Scientist: The target is a Knr4/Smi1-like domain-containing protein from Bacteroidota.

Target sequence: MEIKHLNKLQENPTDGYSFNSPIPESEITELEVLFNDGKIFPHALRELMYLAGNFCYVLDYGIEDTPKKMQEFVREELKDTNQNINRPFYAIDTYNGNDQFLFIYLDEGNDPPVYQAQYYVENLGIYPITNSLSSYINDLIQRVKQGRNPF

Starting minibinder: MMTDEEAKELIKKGRRLARRGKSIEALEIVLYVADEMLAGGVKNERILQFFLDWARALKYRIKARGKNAELAEEVYKEVAKEFAKRGFEPRR

Predicted structure:
Amino acid sequence: MEIKHLNKLQENPTDGYSFNSPIPESEITELEVLFNDGKIFPHALRELMYLAGNFCYVLDYGIEDTPKKMQEFVREELKDTNQNINRPFYAIDTYNGNDQFLFIYLDEGNDPPVYQAQYYVENLGIYPITNSLSSYINDLIQRVKQGRNPF
Amino acid sequence: MMTDEEAKELIKKGRRLARRGKSIEALEIVLYVADEMLAGGVKNERILQFFLDWARALKYRIKARGKNAELAEEVYKEVAKEFAKRGFEPRR
């Protein structure tokens, strides 16, 4: 896989952090079937999965141990809180014990903006927090290099 | 001693309570998990970090409603104190 957006995520993590754990390209394809109606994910998301899909040292995938289960957890919570995201989306990060999550829409280009959502806010309180997935991840990597907590 | 799987089941129970407006009861579940952590149960650090972060979210949700705000603060302070003994702090 060509790495165009997440080159910094290929680097070894800063001392004290665990290495990323990738998923195989066949599993990325399975996720595309399940969550994007078989359409190819944004390239930056494919890079994230290929480099760190099972574990990423600057992201919090929550308590589930696979990408599929993480996405199912988010969708179950949306259903249980009578909330909905009407477009194809992929959750990339969690906050506040999963009362909040960060996500991308899968139809906003190859390095899409990152949005936040809150289950207990009317219409999820969705707004963009960064212009691109790569800038979000690179900012967290930079924080770690500066001795700051990425979470 | 509570296992990681038992702790995961308590997440489901607590979230059901919170959806039904019983957020104080959910926060008390987190305190129970904190006690179990200090007793040597619940080994998974991701599960433990989740409970601490969720406790803070529950506190803010309870305070926003105005009812039980002081109790929520008291329970959360005990949760945070116990997690701090194992080096956990709430995240973003």

Colleague: All structures and binding changes here are computed predictions rather than laboratory measurements.

Scientist: What happens in the first trial, with binder mutations F50V and R56E?

Colleague: Predicted binding is much weaker. Phe50 lay against the target's Ile63 and Asn98, while Arg56 had no stable partner. Valine may be too small for that patch, but the variant cannot be placed reliably, and either mutation could be responsible.

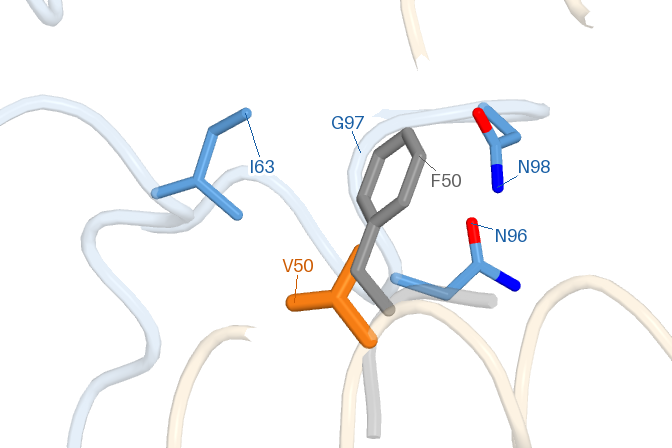
F50V near target Ile63 and Asn98, with the old side chain gray, the new one orange and target residues blue. The close-ups each come from a single predicted structure, whose polar contacts are dashed; the text counts only contacts that most of the models share.

Scientist: And R15K?

Colleague: Predicted affinity increases, making this the reference for subsequent mutations. Lys15 keeps arginine's salt bridge to target Asp99 and hydrogen bond to the Gly97 backbone, but gives up Glu77 and Asn98. Binder Phe50 also gains contact with target Phe73, so the slimmer cation may let the surfaces settle together.

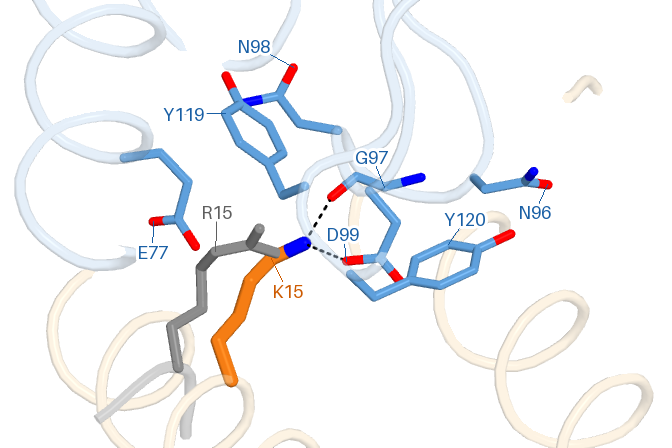
R15K beside target Glu77, Gly97, Asn98 and Asp99.

Scientist: What does R61E do?

Colleague: It is predicted to be deleterious. Arg61 paired with target Asp99 and rested on Tyr120, and glutamate holds neither. An acid probably suits the neighborhood of Asp99 poorly.

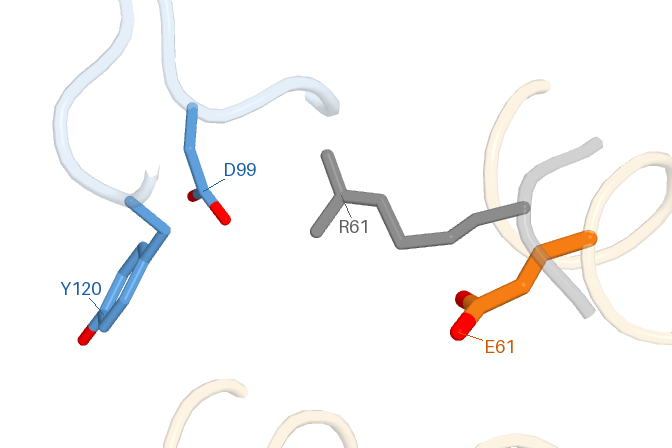
R61E with target Asp99 and Tyr120.

Scientist: How about R19A with R61K?

Colleague: Predicted affinity is lower. Ala19 touches target Tyr120 but forfeits the salt bridge to Glu77, and Lys61 only grazes target Asp99 and Tyr120. Charge alone may not suffice at 61, though this pair cannot settle that.

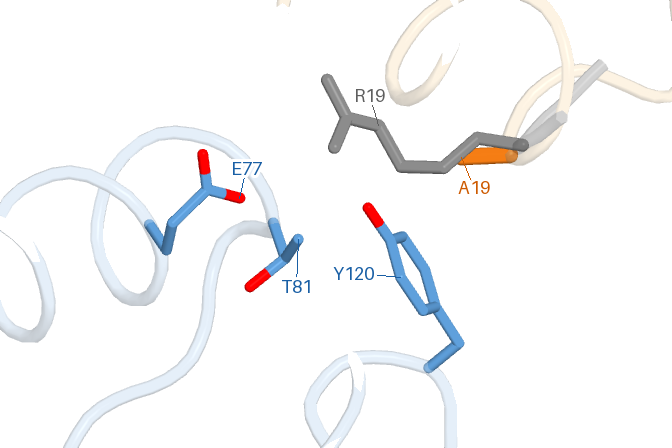
R19A with target Glu77, Thr81 and Tyr120.

Scientist: And R19S alone?

Colleague: The modelled interaction gets weaker. Serine merely brushes target Tyr120 and loses the bridge to Glu77, suggesting that this position needs a long, positive side chain.

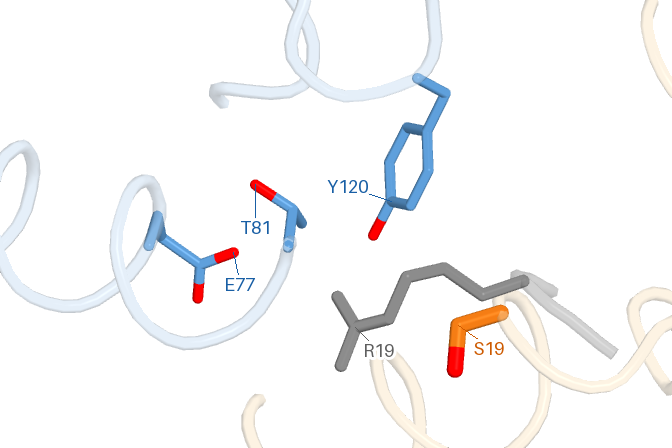
R19S near target Glu77, Thr81 and Tyr120.

Scientist: What about K8E and A57V?

Colleague: Predicted affinity decreases sharply, leaving no dependable bound arrangement. Lys8 lay along target Ile63 and paired with Glu64, while Ala57 sat against target Asn96. Charge repulsion and crowding by the branched valine are both plausible causes.

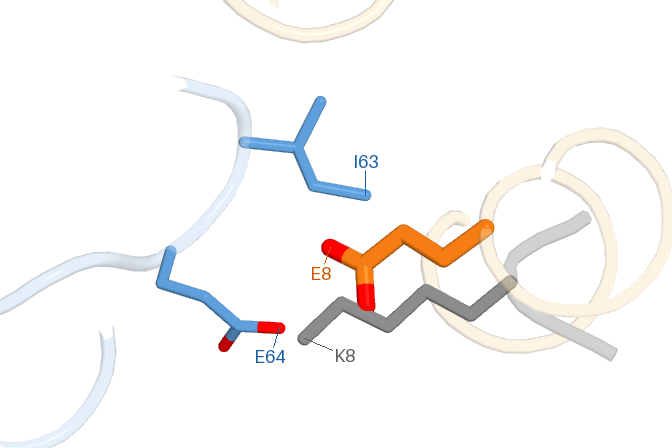
K8E beside target Ile63 and Glu64.

Scientist: And G41E with A57P?

Colleague: The pair is predicted to be neutral, so the reference still carries only R15K. Loop position 41 has no lasting target contact either way, and Pro57 loses alanine's contact with target Asn96. Binder Lys15 lets go of target Gly97 and Asp99, but new links from binder Arg16 to target Glu77 and binder Arg19 to target Tyr120 may compensate.

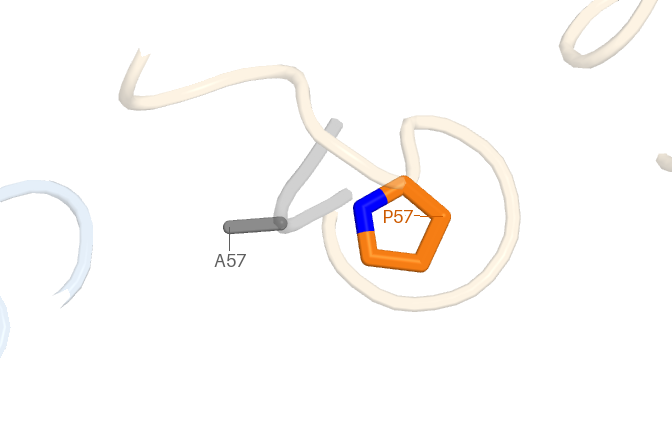
A57P, with the old binder laid onto the new pose and no target residue close enough to draw.

Scientist: What comes of K22R and I47V?

Colleague: Predicted binding is stronger, and both join the reference. Loop position 22 has no regular target partner before or after, and Val47 only skims target Ile63, where isoleucine packed against it. These contacts don't explain the gain.

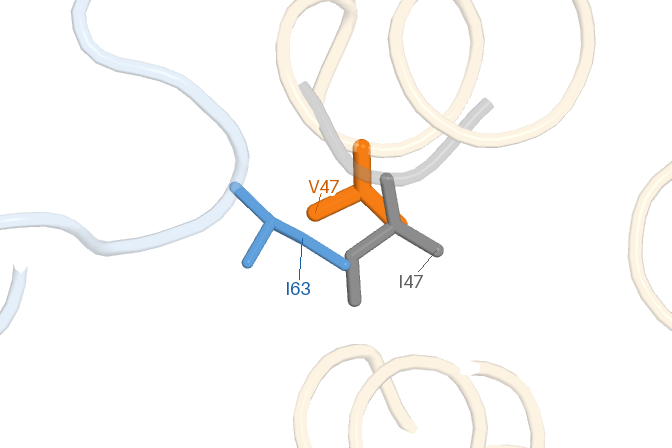
I47V next to target Ile63.

Scientist: How do E9K and A18G fare?

Colleague: The modelled interaction gets far weaker. Neither residue at 9 engages the target consistently, and Gly18 loses a faint touch on target Tyr120. Binder Lys12 also trades target Glu64 and Phe73 for Glu76. Glycine might loosen the first helix, though its effect isn't isolated.

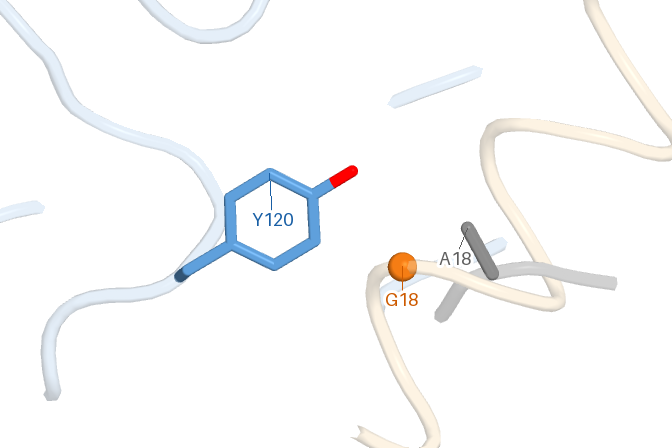
A18G near target Tyr120.

Scientist: And K12M with R61H?

Colleague: Predicted affinity is much lower. Met12 retains packing against target Phe73 but cannot make lysine's salt bridge to Glu64. His61 loses arginine's hold on target Asp99 and Tyr120. Removing positive charge opposite these acids is a likely cause.

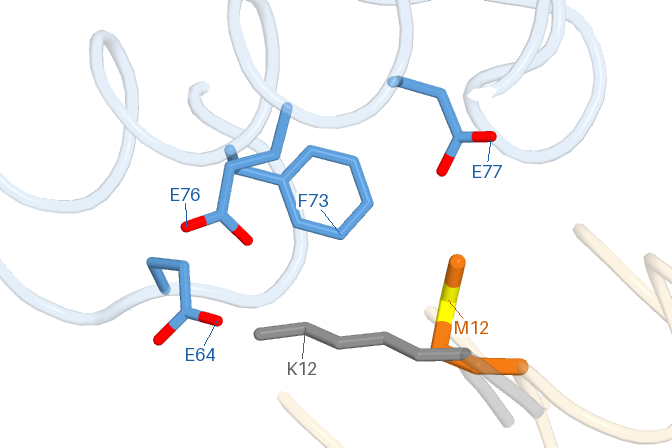
K12M among target Glu64, Phe73, Glu76 and Glu77.

Scientist: What about F50M and R92E?

Colleague: They are predicted to be strongly deleterious, and the binder's placement becomes uncertain. Phe50 nestled among target Gly62, Ile63, Phe73, Gly97 and Asn98. Arg92 paired with target Asp93, lay against Tyr95 and Phe151, and hydrogen-bonded to the target backbone. Methionine may fill the ring's space poorly, and glutamate could repel Asp93.

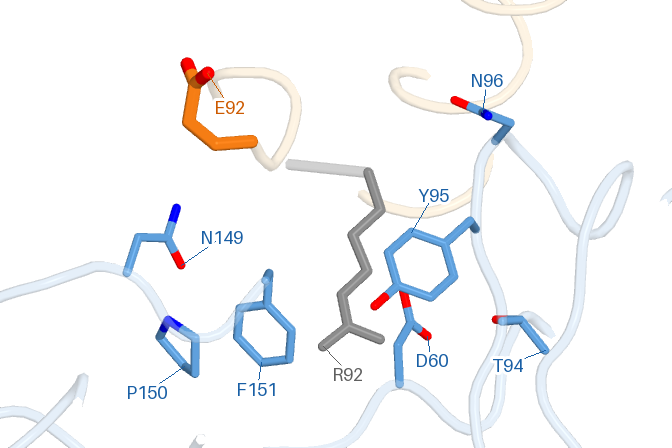
R92E laid onto the earlier design's pose, near target Asp60, Tyr95 and Phe151.

Scientist: And R19E plus R46K?

Colleague: Predicted binding is far weaker, with no trustworthy complex. Arg19 bridged to target Glu77 and Asp80, so glutamate would presumably be repelled there. Arg46 hydrogen-bonded to the backbone of target Glu64, and whether lysine can substitute is unresolved.

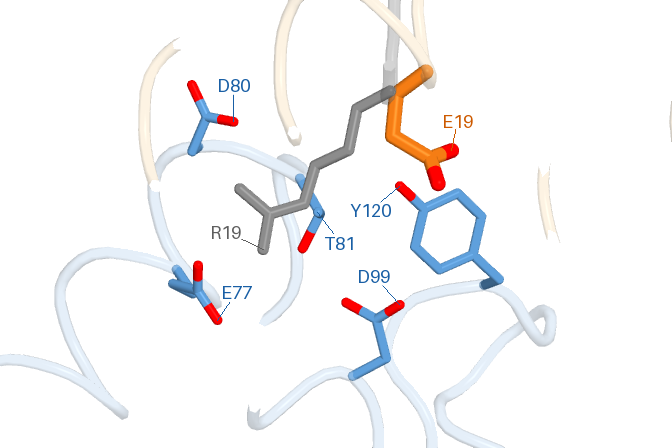
R19E laid onto the earlier design's pose, near target Glu77, Asp80 and Tyr120.

Scientist: What do K12Q and R92G do?

Colleague: Predicted affinity decreases greatly, and no clear binding mode emerges. Glutamine lacks the charge that paired Lys12 with target Glu64, while glycine removes the side chain that met target Asp93, Tyr95 and Phe151. Either loss could matter.

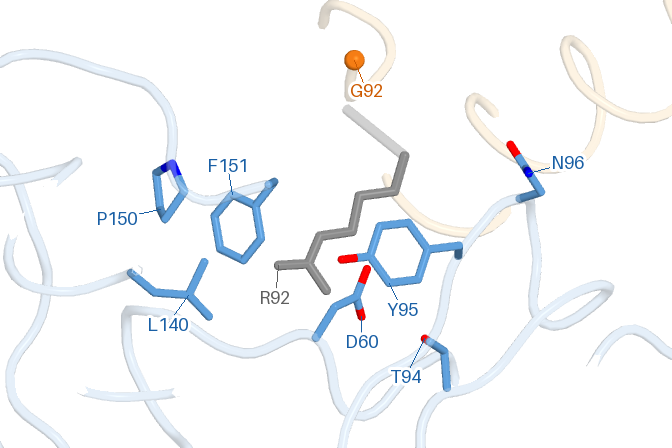
R92G laid onto the earlier design's pose, near target Tyr95, Pro150 and Phe151.

Scientist: How about Q49Y and K59R?

Colleague: The modelled interaction gets stronger, and the reference takes both. Neither position holds the target directly, before or after. Elsewhere, binder Asp53 gains packing against target Asn96, and binder Arg92 a hydrogen bond to target Tyr95. The benefit may be indirect, through how the third helix sits, and cannot be assigned to one mutation.

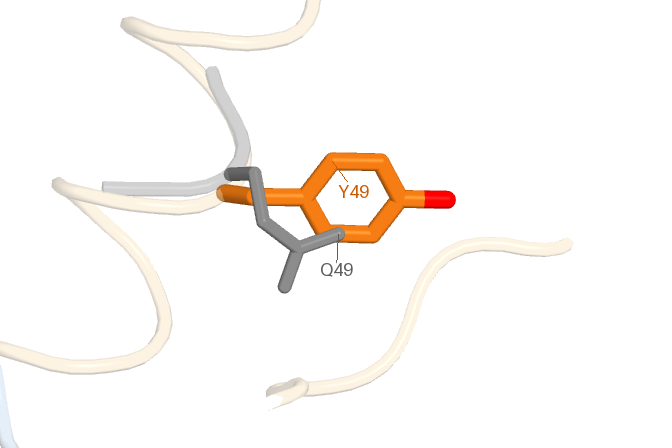
Q49Y, with no target residue close enough to draw.

Scientist: And K12Y with R46V?

Colleague: Predicted binding becomes much weaker, without a reliable fit. Lys12 engaged target Glu64 and Phe73. Arg46 lay over target Gly62 and Ile63 and hydrogen-bonded to the backbones of Asn54 and Glu64. Tyrosine lacks the charge and valine's side chain cannot donate hydrogen bonds, which may explain the drop.

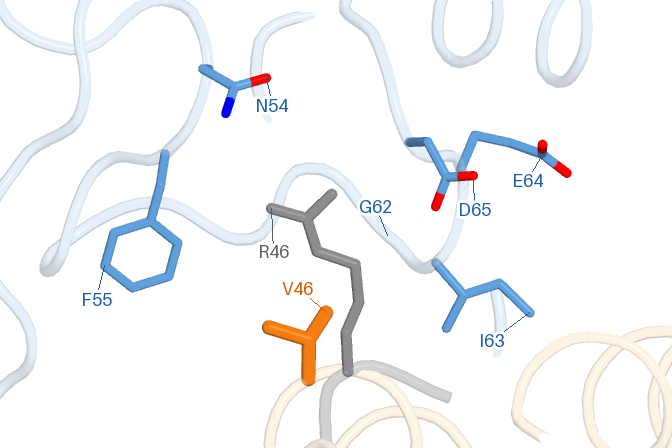
R46V near target Asn54, Gly62, Ile63 and Glu64.

Scientist: What happens with K15M and D53L?

Colleague: Predicted affinity is lower. Met15 rests against target Phe73 and Asn98, but loses lysine's bridges to Glu77 and Asp99 and its bond to Gly97. Leu53 removes a like-charge pairing with target Asp60, yet hardly touches the target. Any relief there seems outweighed by the lost interactions.

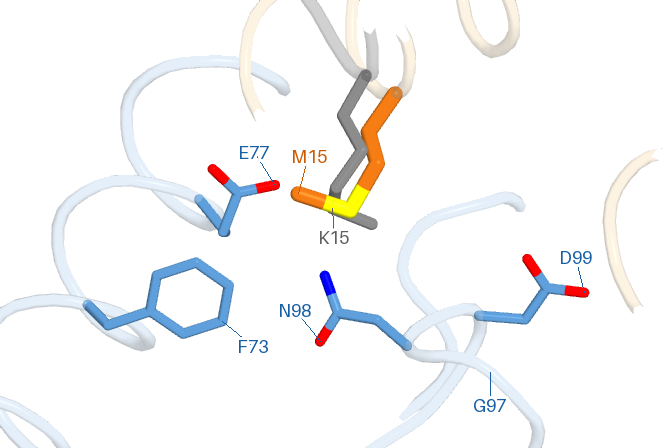
K15M among target Phe73, Glu77, Gly97, Asn98 and Asp99.

Scientist: And K12W with A57S?

Colleague: Together they are predicted to be highly deleterious. Trp12 keeps contact with target Phe73 but loses the Glu64 bridge, and binder Lys15 comes away from target Phe73 and Glu77. Ser57 adds hydrogen bonds to target Asp99 and the Asn96 backbone. The bulky indole may displace the first helix, though serine could also contribute to the loss.

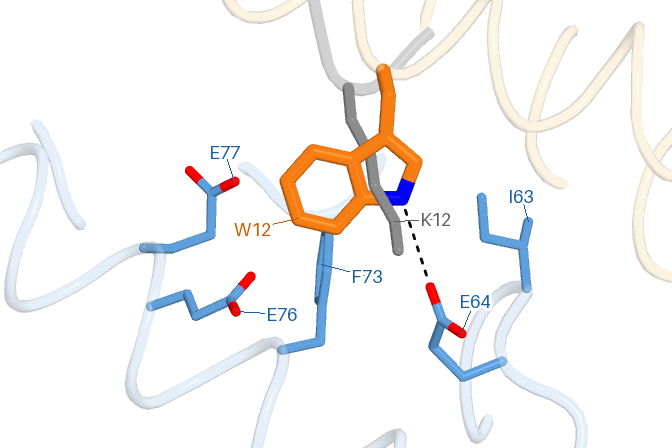
K12W near target Ile63, Glu64, Phe73 and Glu77.

Scientist: Which design is best overall?

Colleague: The one carrying R15K, K22R, I47V, Q49Y and K59R. Its predicted binding is far stronger than the starting design's, and its interface is modelled with confidence.

Final sequence: MMTDEEAKELIKKGKRLARRGRSIEALEIVLYVADEMLAGGVKNERVLYFFLDWARALRYRIKARGKNAELAEEVYKEVAKEFAKRGFEPRR

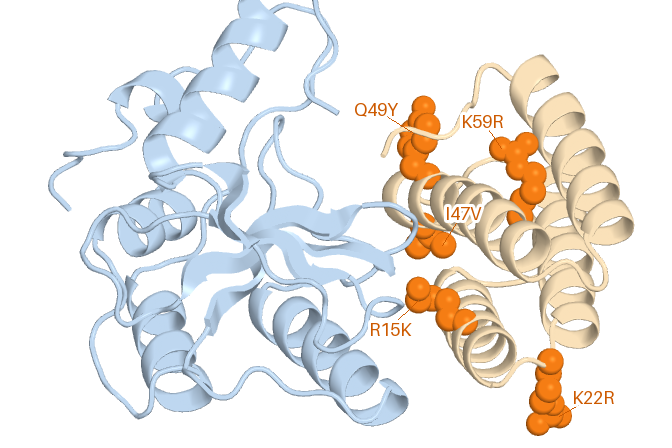
The final complex, with the target pale blue, the binder pale orange and side chains that differ from the start as orange spheres.

Scientist: So what does this target want from a binder?

Colleague: The predictions favor long, positive side chains facing its acids. On the binder's first helix, Lys12 meets target Glu64, Lys15 meets Glu77 and Asp99, and Arg19 meets Glu77 and Asp80. Single mutations support lysine over arginine at 15, arginine over serine at 19, and arginine over glutamate at 61, beside target Tyr120.

Paired mutations suggest, less directly, keeping binder Lys12, the aromatic Phe50 against target Ile63 and Phe73, Arg46 for hydrogen bonds to the target backbone, and Arg92 against target Asp93, Tyr95 and Phe151. Positions outside the interface are also worth varying, since both favorable pairs include them.

The predictions argue against placing acids opposite the target's acids, exchanging those salt bridges for hydrophobic contact alone and, more tentatively, putting glycine in the first helix.